The binder, an antibody Fv, covered a largely hydrophobic patch of strands on a DUF424 family protein from the TACK group, along with neighbouring loops bearing charged residues. All structures and outcomes here came from computational prediction, and real binding may differ.

Target: MSRDIFYVDIRYSPRYGQFITVYDKDVKERHEVFKDKTYTKIVNKDELIQLFKSSISIILYGKKCIEIGIKERFIHPDAVAKQYGVEVAIYIDTRRS

Starting Fv: VH: QVQLVQSGAEVKKPGSSVKVSCKASGGSIFLLAISWVRQAPGQGLEWMGWILPIQGLKNYAQKFQGRVIITADESSNTAYMELNSLKSEDTAVYYCAKVDIFSSGRYADKVNQAMDIWGQGTMVTVSS VL: DIVLTQTPLSLPVSLGDQASISCRSSQSLLQSNGTTSLHWYLQKPGQSPKLLIYKVSNRASGVPDRFSGSGSGTDFTLKISRVEAEDLGVYFCSQTLLFSPFTFGAGTKLELK

The predicted pose of the binder on its target:
């Protein structure tokens, strides 16, 4: 169905657990700021959604991953901004306060 | 509801540094975005920068780049703003404020995009 | 940096008057998400700023309905339909485009004639 892939950098905090940075394919491969950023793995849509569910915080770079974040109800549409000409959104799981 | 309580007034000499604290209650500072704003006597508001501790993100106003360090300490639930190489022009009230600009709680609450909760302010006086 | 120009800088009123304060931005504040990050604060003497209006026209919790905000693009207005004594102070407009410097207008002092 979807052939989209996403680059994901997975990080861990001893206190808070997993947090991730996600890049759309074109952002990670072509953007001057993001092309040299490290990543842990490449995932499809279904794998990305599982990572959202297991993460305390998420940064999304690009329209495609952000659309998934909105549809899966992690990202509020009013919380989408722009950095370096790329859409960016940040989720924080505040239930762990 | 989150509340922010700041450290007390300080008197400093030119060339020194000041570190103002902003302690959160009713929530974890590490999960908040905290902005710092100052106001010289009789003047308007001037944004200095913000921090999102959980993601390690910071943004500083160009005017303060190289002089300001904004940090947060999870164990004390406190954010800090340190301003170095103080000048008399740095005499001001310094405020911390919570910024509501990120998604939280699985899309639960409104995102107002504003500085919606403010500390009481900290007067810093720089004089010789 | 985005410059916010407020007019007037001083607004003398009698209690019960309608008051109107303008904020003009040096560039459009409309974001790609369809929202406009323009806000209004009231600062009373010796107090911290208090959020009144966010995203142009939304009243913050506990703000009376005599306060209203409007505008789009670069031109924004705060109106107070019937000024009360507790409304006196300095009003600031502000913008918060996230990865850009946040900026404030110079303020409008609402004061008794």
């Amino acid at each position: 169905m979807s052939r989209d892939i996403f680059y994901v950098d997975i990080r861990y905090s001893p206190r808070y657990g997993q947090f991730i940075t996600v890049y759309d394919k074109d952002v990670k491969e072509r953007h001057e700021v993001f092309k040299d950023k490290t990543y842990t793995k490449i995932v499809n849509k279904d794998e990305l959604i599982q990572l959202f569910k297991s993460s305390i915080s998420i940064i999304l770079y690009g329209k495609k991953c952000i659309e998934i974040g909105i549809k899966e109800r992690f990202i509020h549409p009013d919380a989408v901004a722009k950095q370096y000409g790329v859409e960016v959104a940040i989720y924080i799981d505040t239930r762990r306060s | 509801q989150v509340q922010l309580v700041q450290s007390g007034a300080e008197v400093k000499k030119p060339g020194s540094s000041v570190k103002v604290s902003c302690k959160a209650s009713g929530g974890s500072i590490f999960l908040l975005a905290i902005s710092w704003v100052r106001q010289a006597p009789g003047q308007g508001l001037e944004w200095m920068g913000w921090i999102l501790p959980i993601q390690g993100l910071k943004n500083y106003a160009q005017k303060f780049q190289g002089r300001v360090i904004i940090t947060a300490d999870e164990s004390s639930n406190t954010a800090y703003m340190e301003l170095n190489s103080l000048k008399s022009e740095d005499t001001a009230v310094y405020y911390c404020a919570k910024v509501d600009i990120f998604s939280s709680g699985r899309y639960a609450d409104k995102v107002n995009q504003a500085m919606d909760i403010w500390g009481q302010g900290t007067m810093v006086t720089v004089s010789s | 940096d985005i410059v916010l120009t407020q007019t007037p800088l001083s607004l003398p009123v009698s209690l019960g008057d309608q008051a109107s304060i303008s904020c003009r931005s040096s560039q459009s504040l409309l974001q790609s998400n369809g929202t406009t990050s323009l806000h209004w604060y009231l600062q009373k003497p010796g107090q911290s700023p208090k959020l009144l209006i966010y995203k142009v026209s939304n009243r913050a919790s506990g703000v009376p309905d005599r306060f209203s905000g409007s505008g789009s693009g670069t031109d924004f207005t705060l109106k107070i339909s019937r000024v009360e004594a507790e409304d006196l102070g300095v009003y600031f407009c502000s913008q918060t485009l996230l990865f850009s410097p946040f900026t404030f207008g110079a303020g409008t002092k609402l004061e008794l004639k």

Residues were numbered sequentially along each chain. Each mutant was built on the parent, the best design up to that point.

## Mutant 1

The binder with heavy-chain Y107V + light-chain N33D was a weaker predicted hit than the parent. In CDR-H3, Y107 had rested against target R73, I75, H76 and P77, whereas valine only grazed R73. In CDR-L1, aspartate gave up hydrogen bonds to the backbone of target D78 and V80 and sat near D78, probably repelling it.

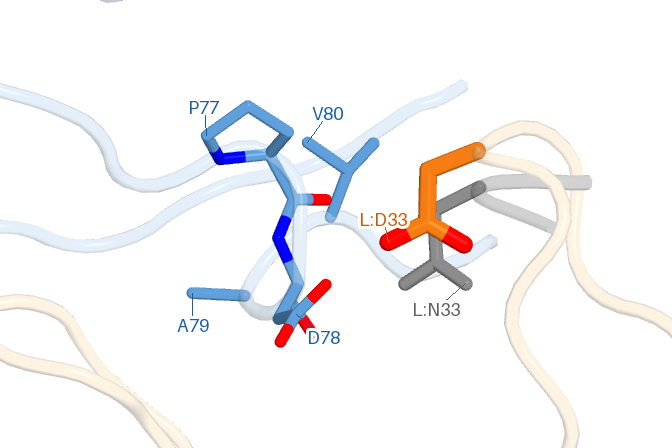
Light-chain N33D near target D78 and V80, with the old side chain gray, the new one orange and target residues blue. Throughout, dashed lines are the polar contacts of just the one model drawn; a bond that most other predictions lack is treated as absent in the text.

## Mutant 2

For heavy-chain S103H + V111W, both in CDR-H3, the prediction was an impaired binder. S103 had nestled against target I75 and Y91, bonded to the H76 backbone, and paired its own backbone with I90 and I92. Histidine touched H76 and kept only the I92 pairing, suggesting a cramped site. Tryptophan reached the same target residues as valine: H76, D78 and A79.

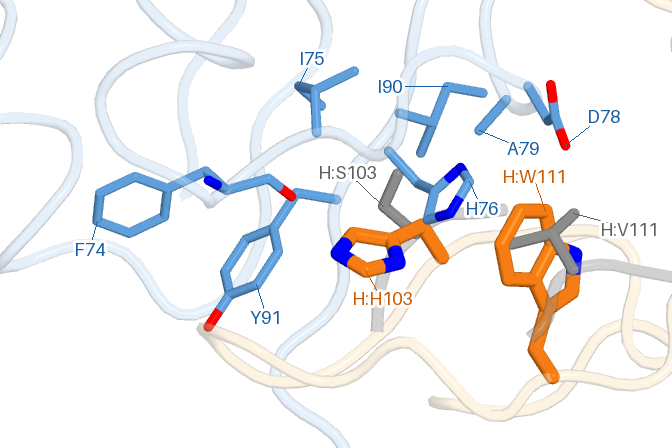
Heavy-chain S103H + V111W with target I75, H76, D78, A79, I90 and Y91.

## Mutant 3

Once heavy-chain F30W + L52R were in the sequence, predicted affinity was much lower. In CDR-H1, tryptophan lay against target Y16 as phenylalanine had. In CDR-H2, L52 had covered target I90 and I92, but arginine scarcely reached I92, a plausible consequence of bringing charge to a hydrophobic patch.

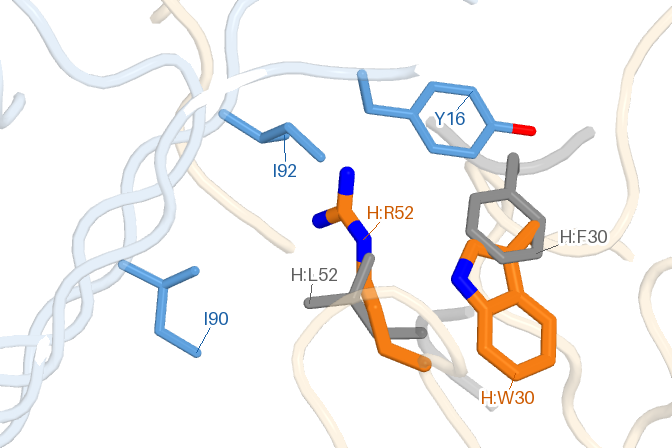
Heavy-chain F30W + L52R with target Y16, I90 and I92.

## Mutant 4

Heavy-chain S104T + Y107S gave a stronger predicted hit and became the parent. Threonine preserved the CDR-H3 contact with target T94. S107 surrendered the tyrosine's broad coverage but stayed against target R73 and hydrogen-bonded to its backbone. The ring was evidently dispensable, although neither mutation could be credited alone.

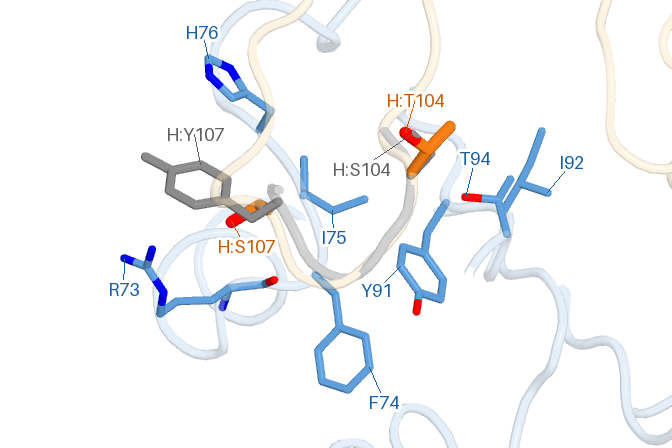
Heavy-chain S104T + Y107S with target R73, I75, H76 and T94.

## Mutant 5

The heavy-chain L57V + light-chain S32P variant was predicted to be severely impaired. In CDR-H2, L57 had brushed target I59 and I90, and valine brushed only I59. Proline lost a faint contact with target E87 and may have distorted CDR-L1. These marginal contacts hardly explained so large a drop.

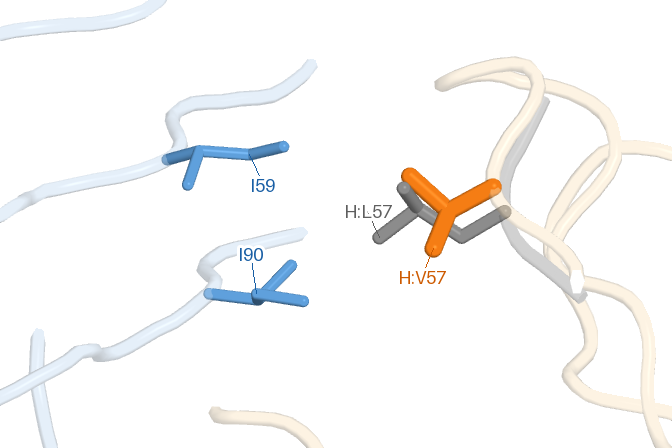
Heavy-chain L57V with target I59 and I90.

## Mutant 6

With heavy-chain S107D in place, computed affinity fell. Aspartate formed a salt bridge with target R73, replacing the serine's backbone hydrogen bond, while heavy-chain V111 lost touch with target D78. Exposed salt bridges often repay little of the cost of shedding water, which may have applied here.

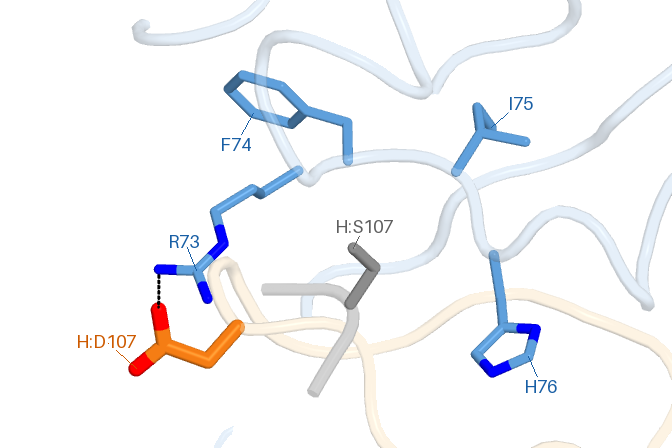
Heavy-chain S107D beside target R73 to H76.

## Mutant 7

The binder carrying light-chain S32G + F99H was a far weaker predicted hit. In CDR-L3, F99 had leaned on target Q83 and V88, while the more polar histidine merely skimmed K82. Glycine dropped the slight contact with target E87, and light-chain N33 lost its bond to the target V80 backbone.

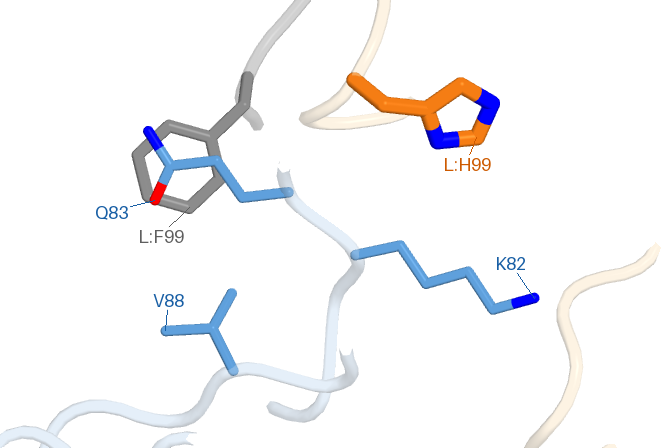
Light-chain F99H with target K82, Q83 and V88.

## Mutant 8

For heavy-chain G105S + light-chain K55I, the computed verdict was an impaired binder. Serine retained the glycine's backbone pairing with target I92, touched Y91 and added hydrogen bonds to D93, T94 and R95. Isoleucine, however, removed the CDR-L2 salt bridge to target D78. That loss may have outweighed the additions, or serine may have strained CDR-H3.

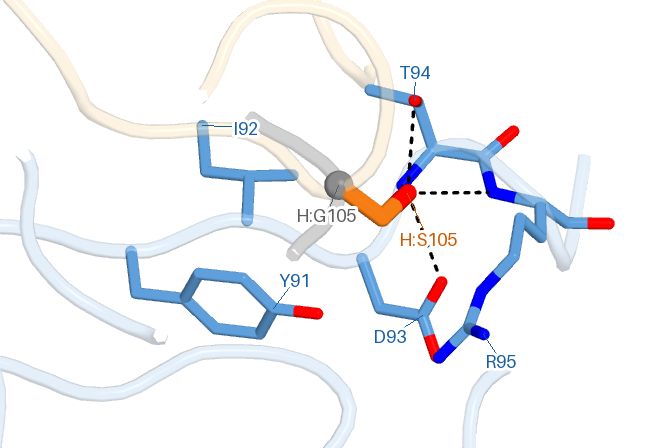
Heavy-chain G105S alongside target Y91 to R95.

## Mutant 9

After heavy-chain L52Y + R106Q were introduced, predicted affinity dropped sharply. Tyrosine stayed on target I90 and hydrogen-bonded to S57 but left I92. In CDR-H3, glutamine moved from target R95 to R73, ending a close approach of positive charges. As with L52R, leucine's fit across both isoleucines seemed hard to replace.

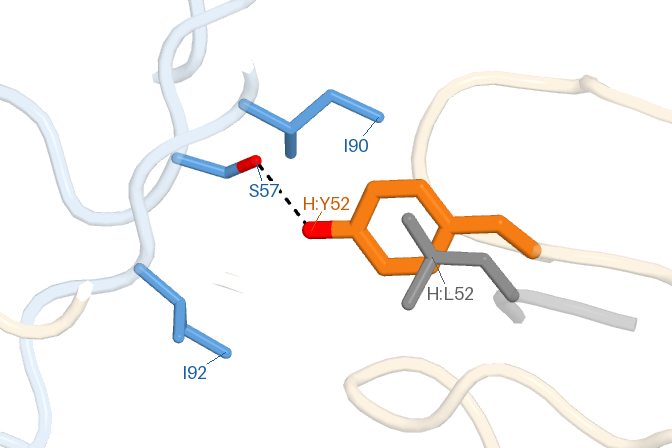
Heavy-chain L52Y with target S57, I90 and I92.

## Mutant 10

Heavy-chain F30Y + S107T gave a predicted hit comparable to the parent, which was retained. Tyrosine maintained the contact with target Y16, while threonine made no lasting contact. The serine's bond to target R73 therefore appeared inessential, unless the tyrosine compensated.

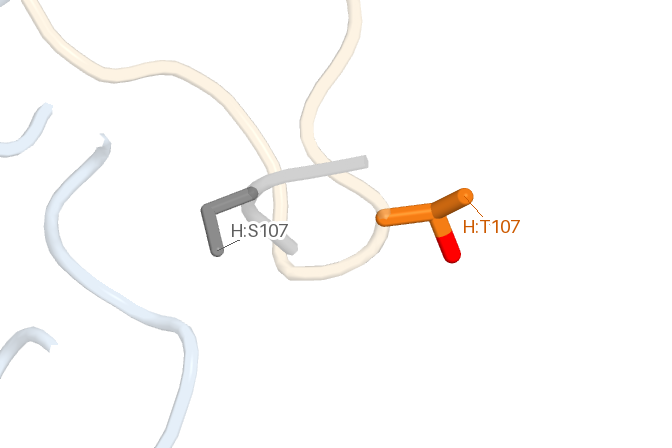
Heavy-chain S107T, with the old binder superposed on the new pose and no target residue near enough to draw.

## Mutant 11

The heavy-chain Q113R + light-chain F99Q variant was modelled as an impaired binder. In CDR-H3, arginine bonded to the target D78 backbone just as glutamine had. Light-chain Q99 left target Q83 and V88 and only grazed K82, making the missing phenyl ring the likelier cause.

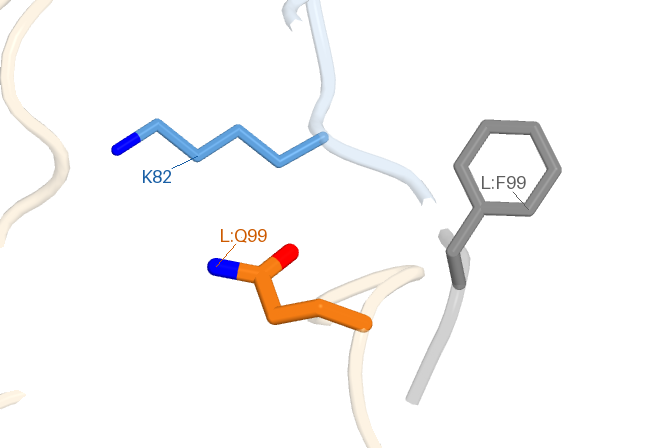
Light-chain F99Q near target K82, with the old binder superposed on the new pose.

## Mutant 12

Once heavy-chain Q55G + light-chain F99S were present, expected affinity was far lower. In CDR-H2, Q55 had bonded to target R11 and S57 and touched I59, whereas glycine made a backbone bond to Y61. Serine lost the hold on target Q83 and V88. The binder shifted, perhaps because separate anchors had gone together.

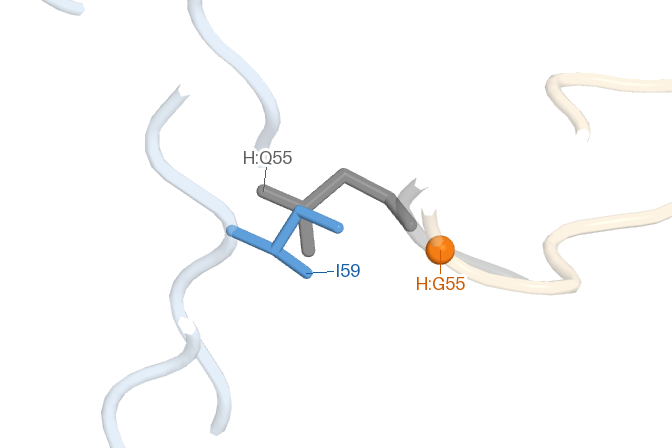
Heavy-chain Q55G near target I59, with the old binder superposed on the new pose.

## Mutant 13

The binder with heavy-chain F102Y was a weaker predicted hit. Both rings at this CDR-H3 position lay over target I90 and I92, but heavy-chain L31 and V111 lost contact with target T94 and D78, respectively. The added hydroxyl may have been poorly accommodated on this nonpolar surface.

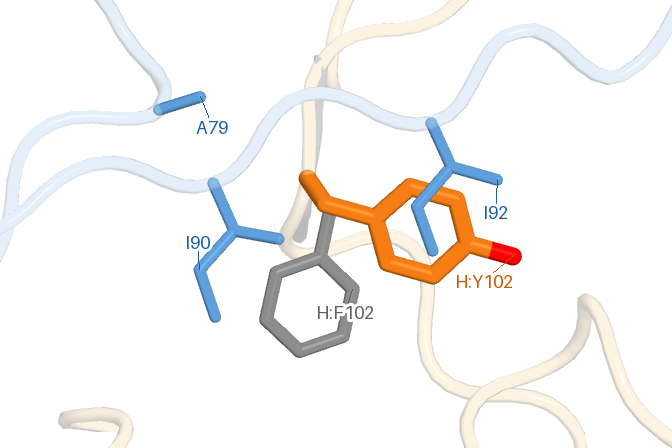
Heavy-chain F102Y with target A79, I90 and I92.

## Mutant 14

For light-chain F99N, the prediction was a greatly impaired binder. Asparagine touched target K82 and paired with its backbone but abandoned Q83 and V88. This lone mutation supported the inference from the histidine, glutamine and serine variants that the site favored a large hydrophobic ring.

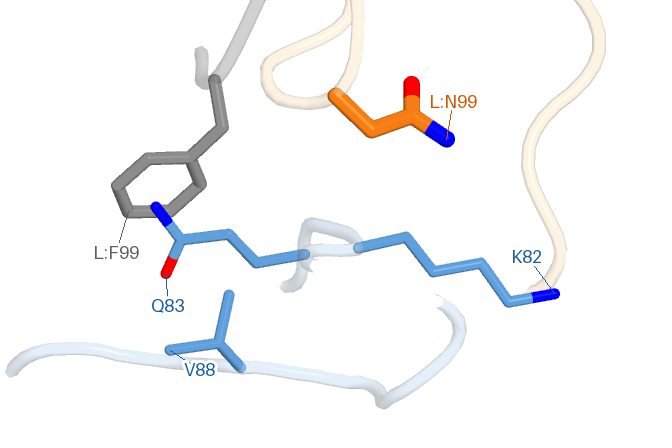
Light-chain F99N with target K82, Q83 and V88.

## Mutant 15

With heavy-chain Q55R + R106L in the sequence, predicted affinity rose, and this mutant became the parent. R55 lost the bond to target R11 but stretched along F19, S57 and I59, hydrogen-bonding to T21, S57 and the I20 backbone. Leucine removed a positive charge beside target R95. Either the wider contact or the relieved repulsion could have contributed.

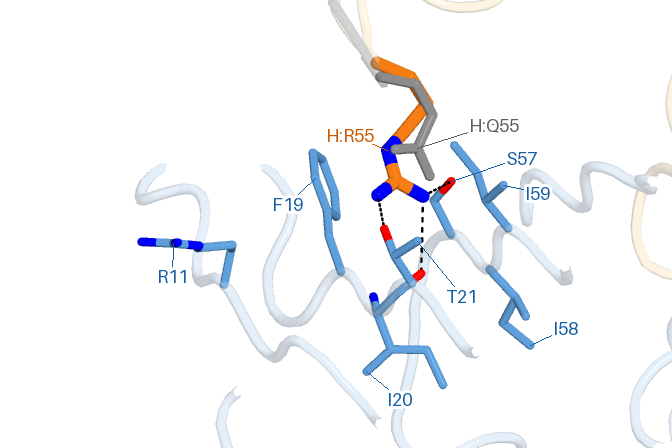
Heavy-chain Q55R with target R11, F19, I20, T21, S57 and I59.

## Mutant 16

Heavy-chain I101Y produced a stronger predicted hit and was carried forward. In CDR-H3, isoleucine had scarcely reached target A79, whereas tyrosine settled against it. The larger ring probably filled space beside the small alanine.

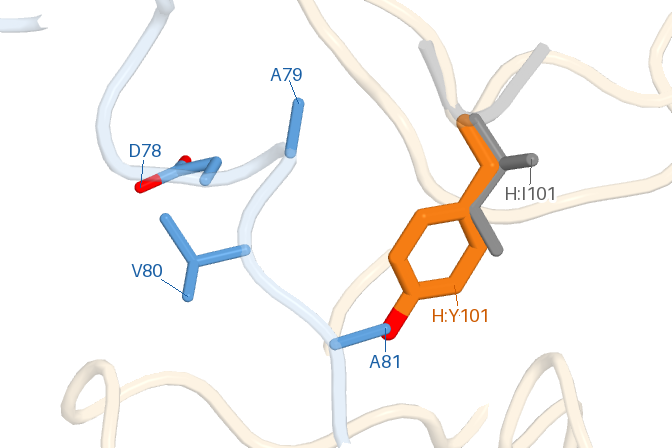
Heavy-chain I101Y beside target D78 to A81.

## Mutant 17

The heavy-chain Y101H + S103G variant was predicted to be badly impaired. Histidine no longer held target A79. Glycine lost the serine's packing and hydrogen bonds, leaving a faint contact with target I90, and the binder moved. Added flexibility may have loosened CDR-H3.

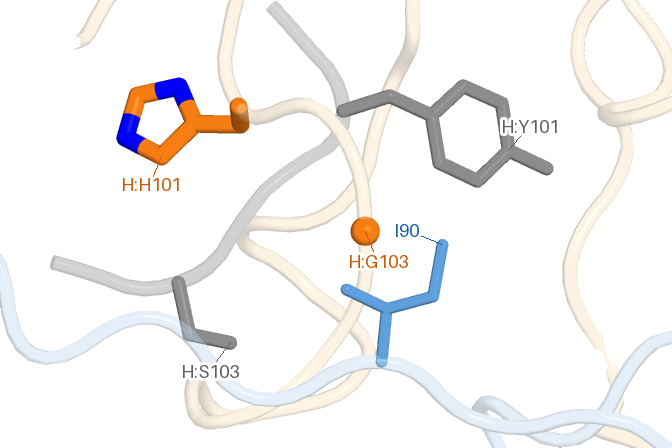
Heavy-chain Y101H + S103G near target I90, with the old binder superposed on the new pose.

## Mutant 18

Once heavy-chain Y101D + S103H were in the sequence, computed affinity was much lower. Aspartate lost target A79, and histidine touched target I90 and I92 without the serine's hydrogen bonds. Every replacement of S103 had disrupted this bonding, although none was tested alone.

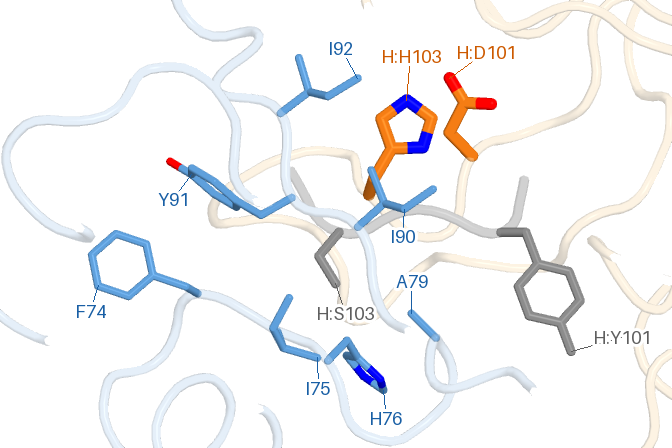
Heavy-chain Y101D + S103H with target I75, H76, A79 and I90 to I92.

## Final design and target preferences

The best design was mutant 16, which carried heavy-chain Q55R + I101Y + S104T + R106L + Y107S. It was predicted to bind far better than the starting Fv, with a confidently modelled interface.

Final Fv: VH: QVQLVQSGAEVKKPGSSVKVSCKASGGSIFLLAISWVRQAPGQGLEWMGWILPIRGLKNYAQKFQGRVIITADESSNTAYMELNSLKSEDTAVYYCAKVDYFSTGLSADKVNQAMDIWGQGTMVTVSS VL: DIVLTQTPLSLPVSLGDQASISCRSSQSLLQSNGTTSLHWYLQKPGQSPKLLIYKVSNRASGVPDRFSGSGSGTDFTLKISRVEAEDLGVYFCSQTLLFSPFTFGAGTKLELK

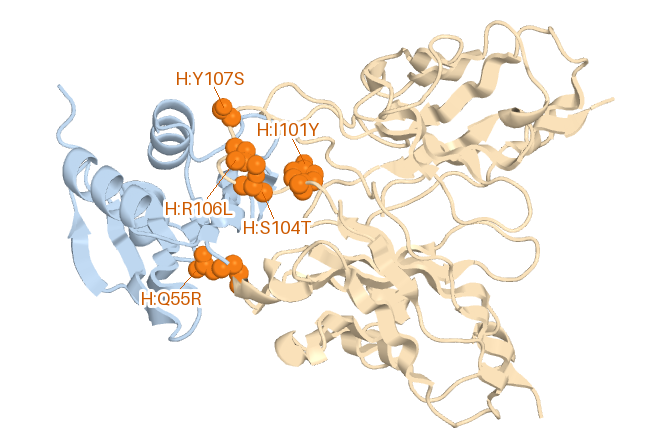
The final complex, with the target pale blue, the binder pale orange and side chains differing from the start as orange spheres.

The predictions favored nonpolar cover for target I90 and I92, supplied by heavy-chain L52 and F102, with S103 pairing along that strand and bonding to the target H76 backbone. Around this core they favored aromatic rings at heavy-chain 101 against target A79 and at light-chain 99 against target Q83 and V88. Heavy-chain R55, reaching target T21 and S57, was favored together with an uncharged residue at 106, beside target R95. Small neutral side chains sufficed at heavy-chain 107, and the best design retained light-chain N33 and K55 at the target D78 loop.

The predictions disfavored polar replacements of light-chain F99, a hydroxyl on heavy-chain F102 and aspartate at heavy-chain 107. Paired mutations also argued, less directly, against enlarging heavy-chain L52, replacing S103, adding negative charge near target D78 or removing its salt bridge. New hydrogen bonds or salt bridges alone did not ensure higher predicted affinity.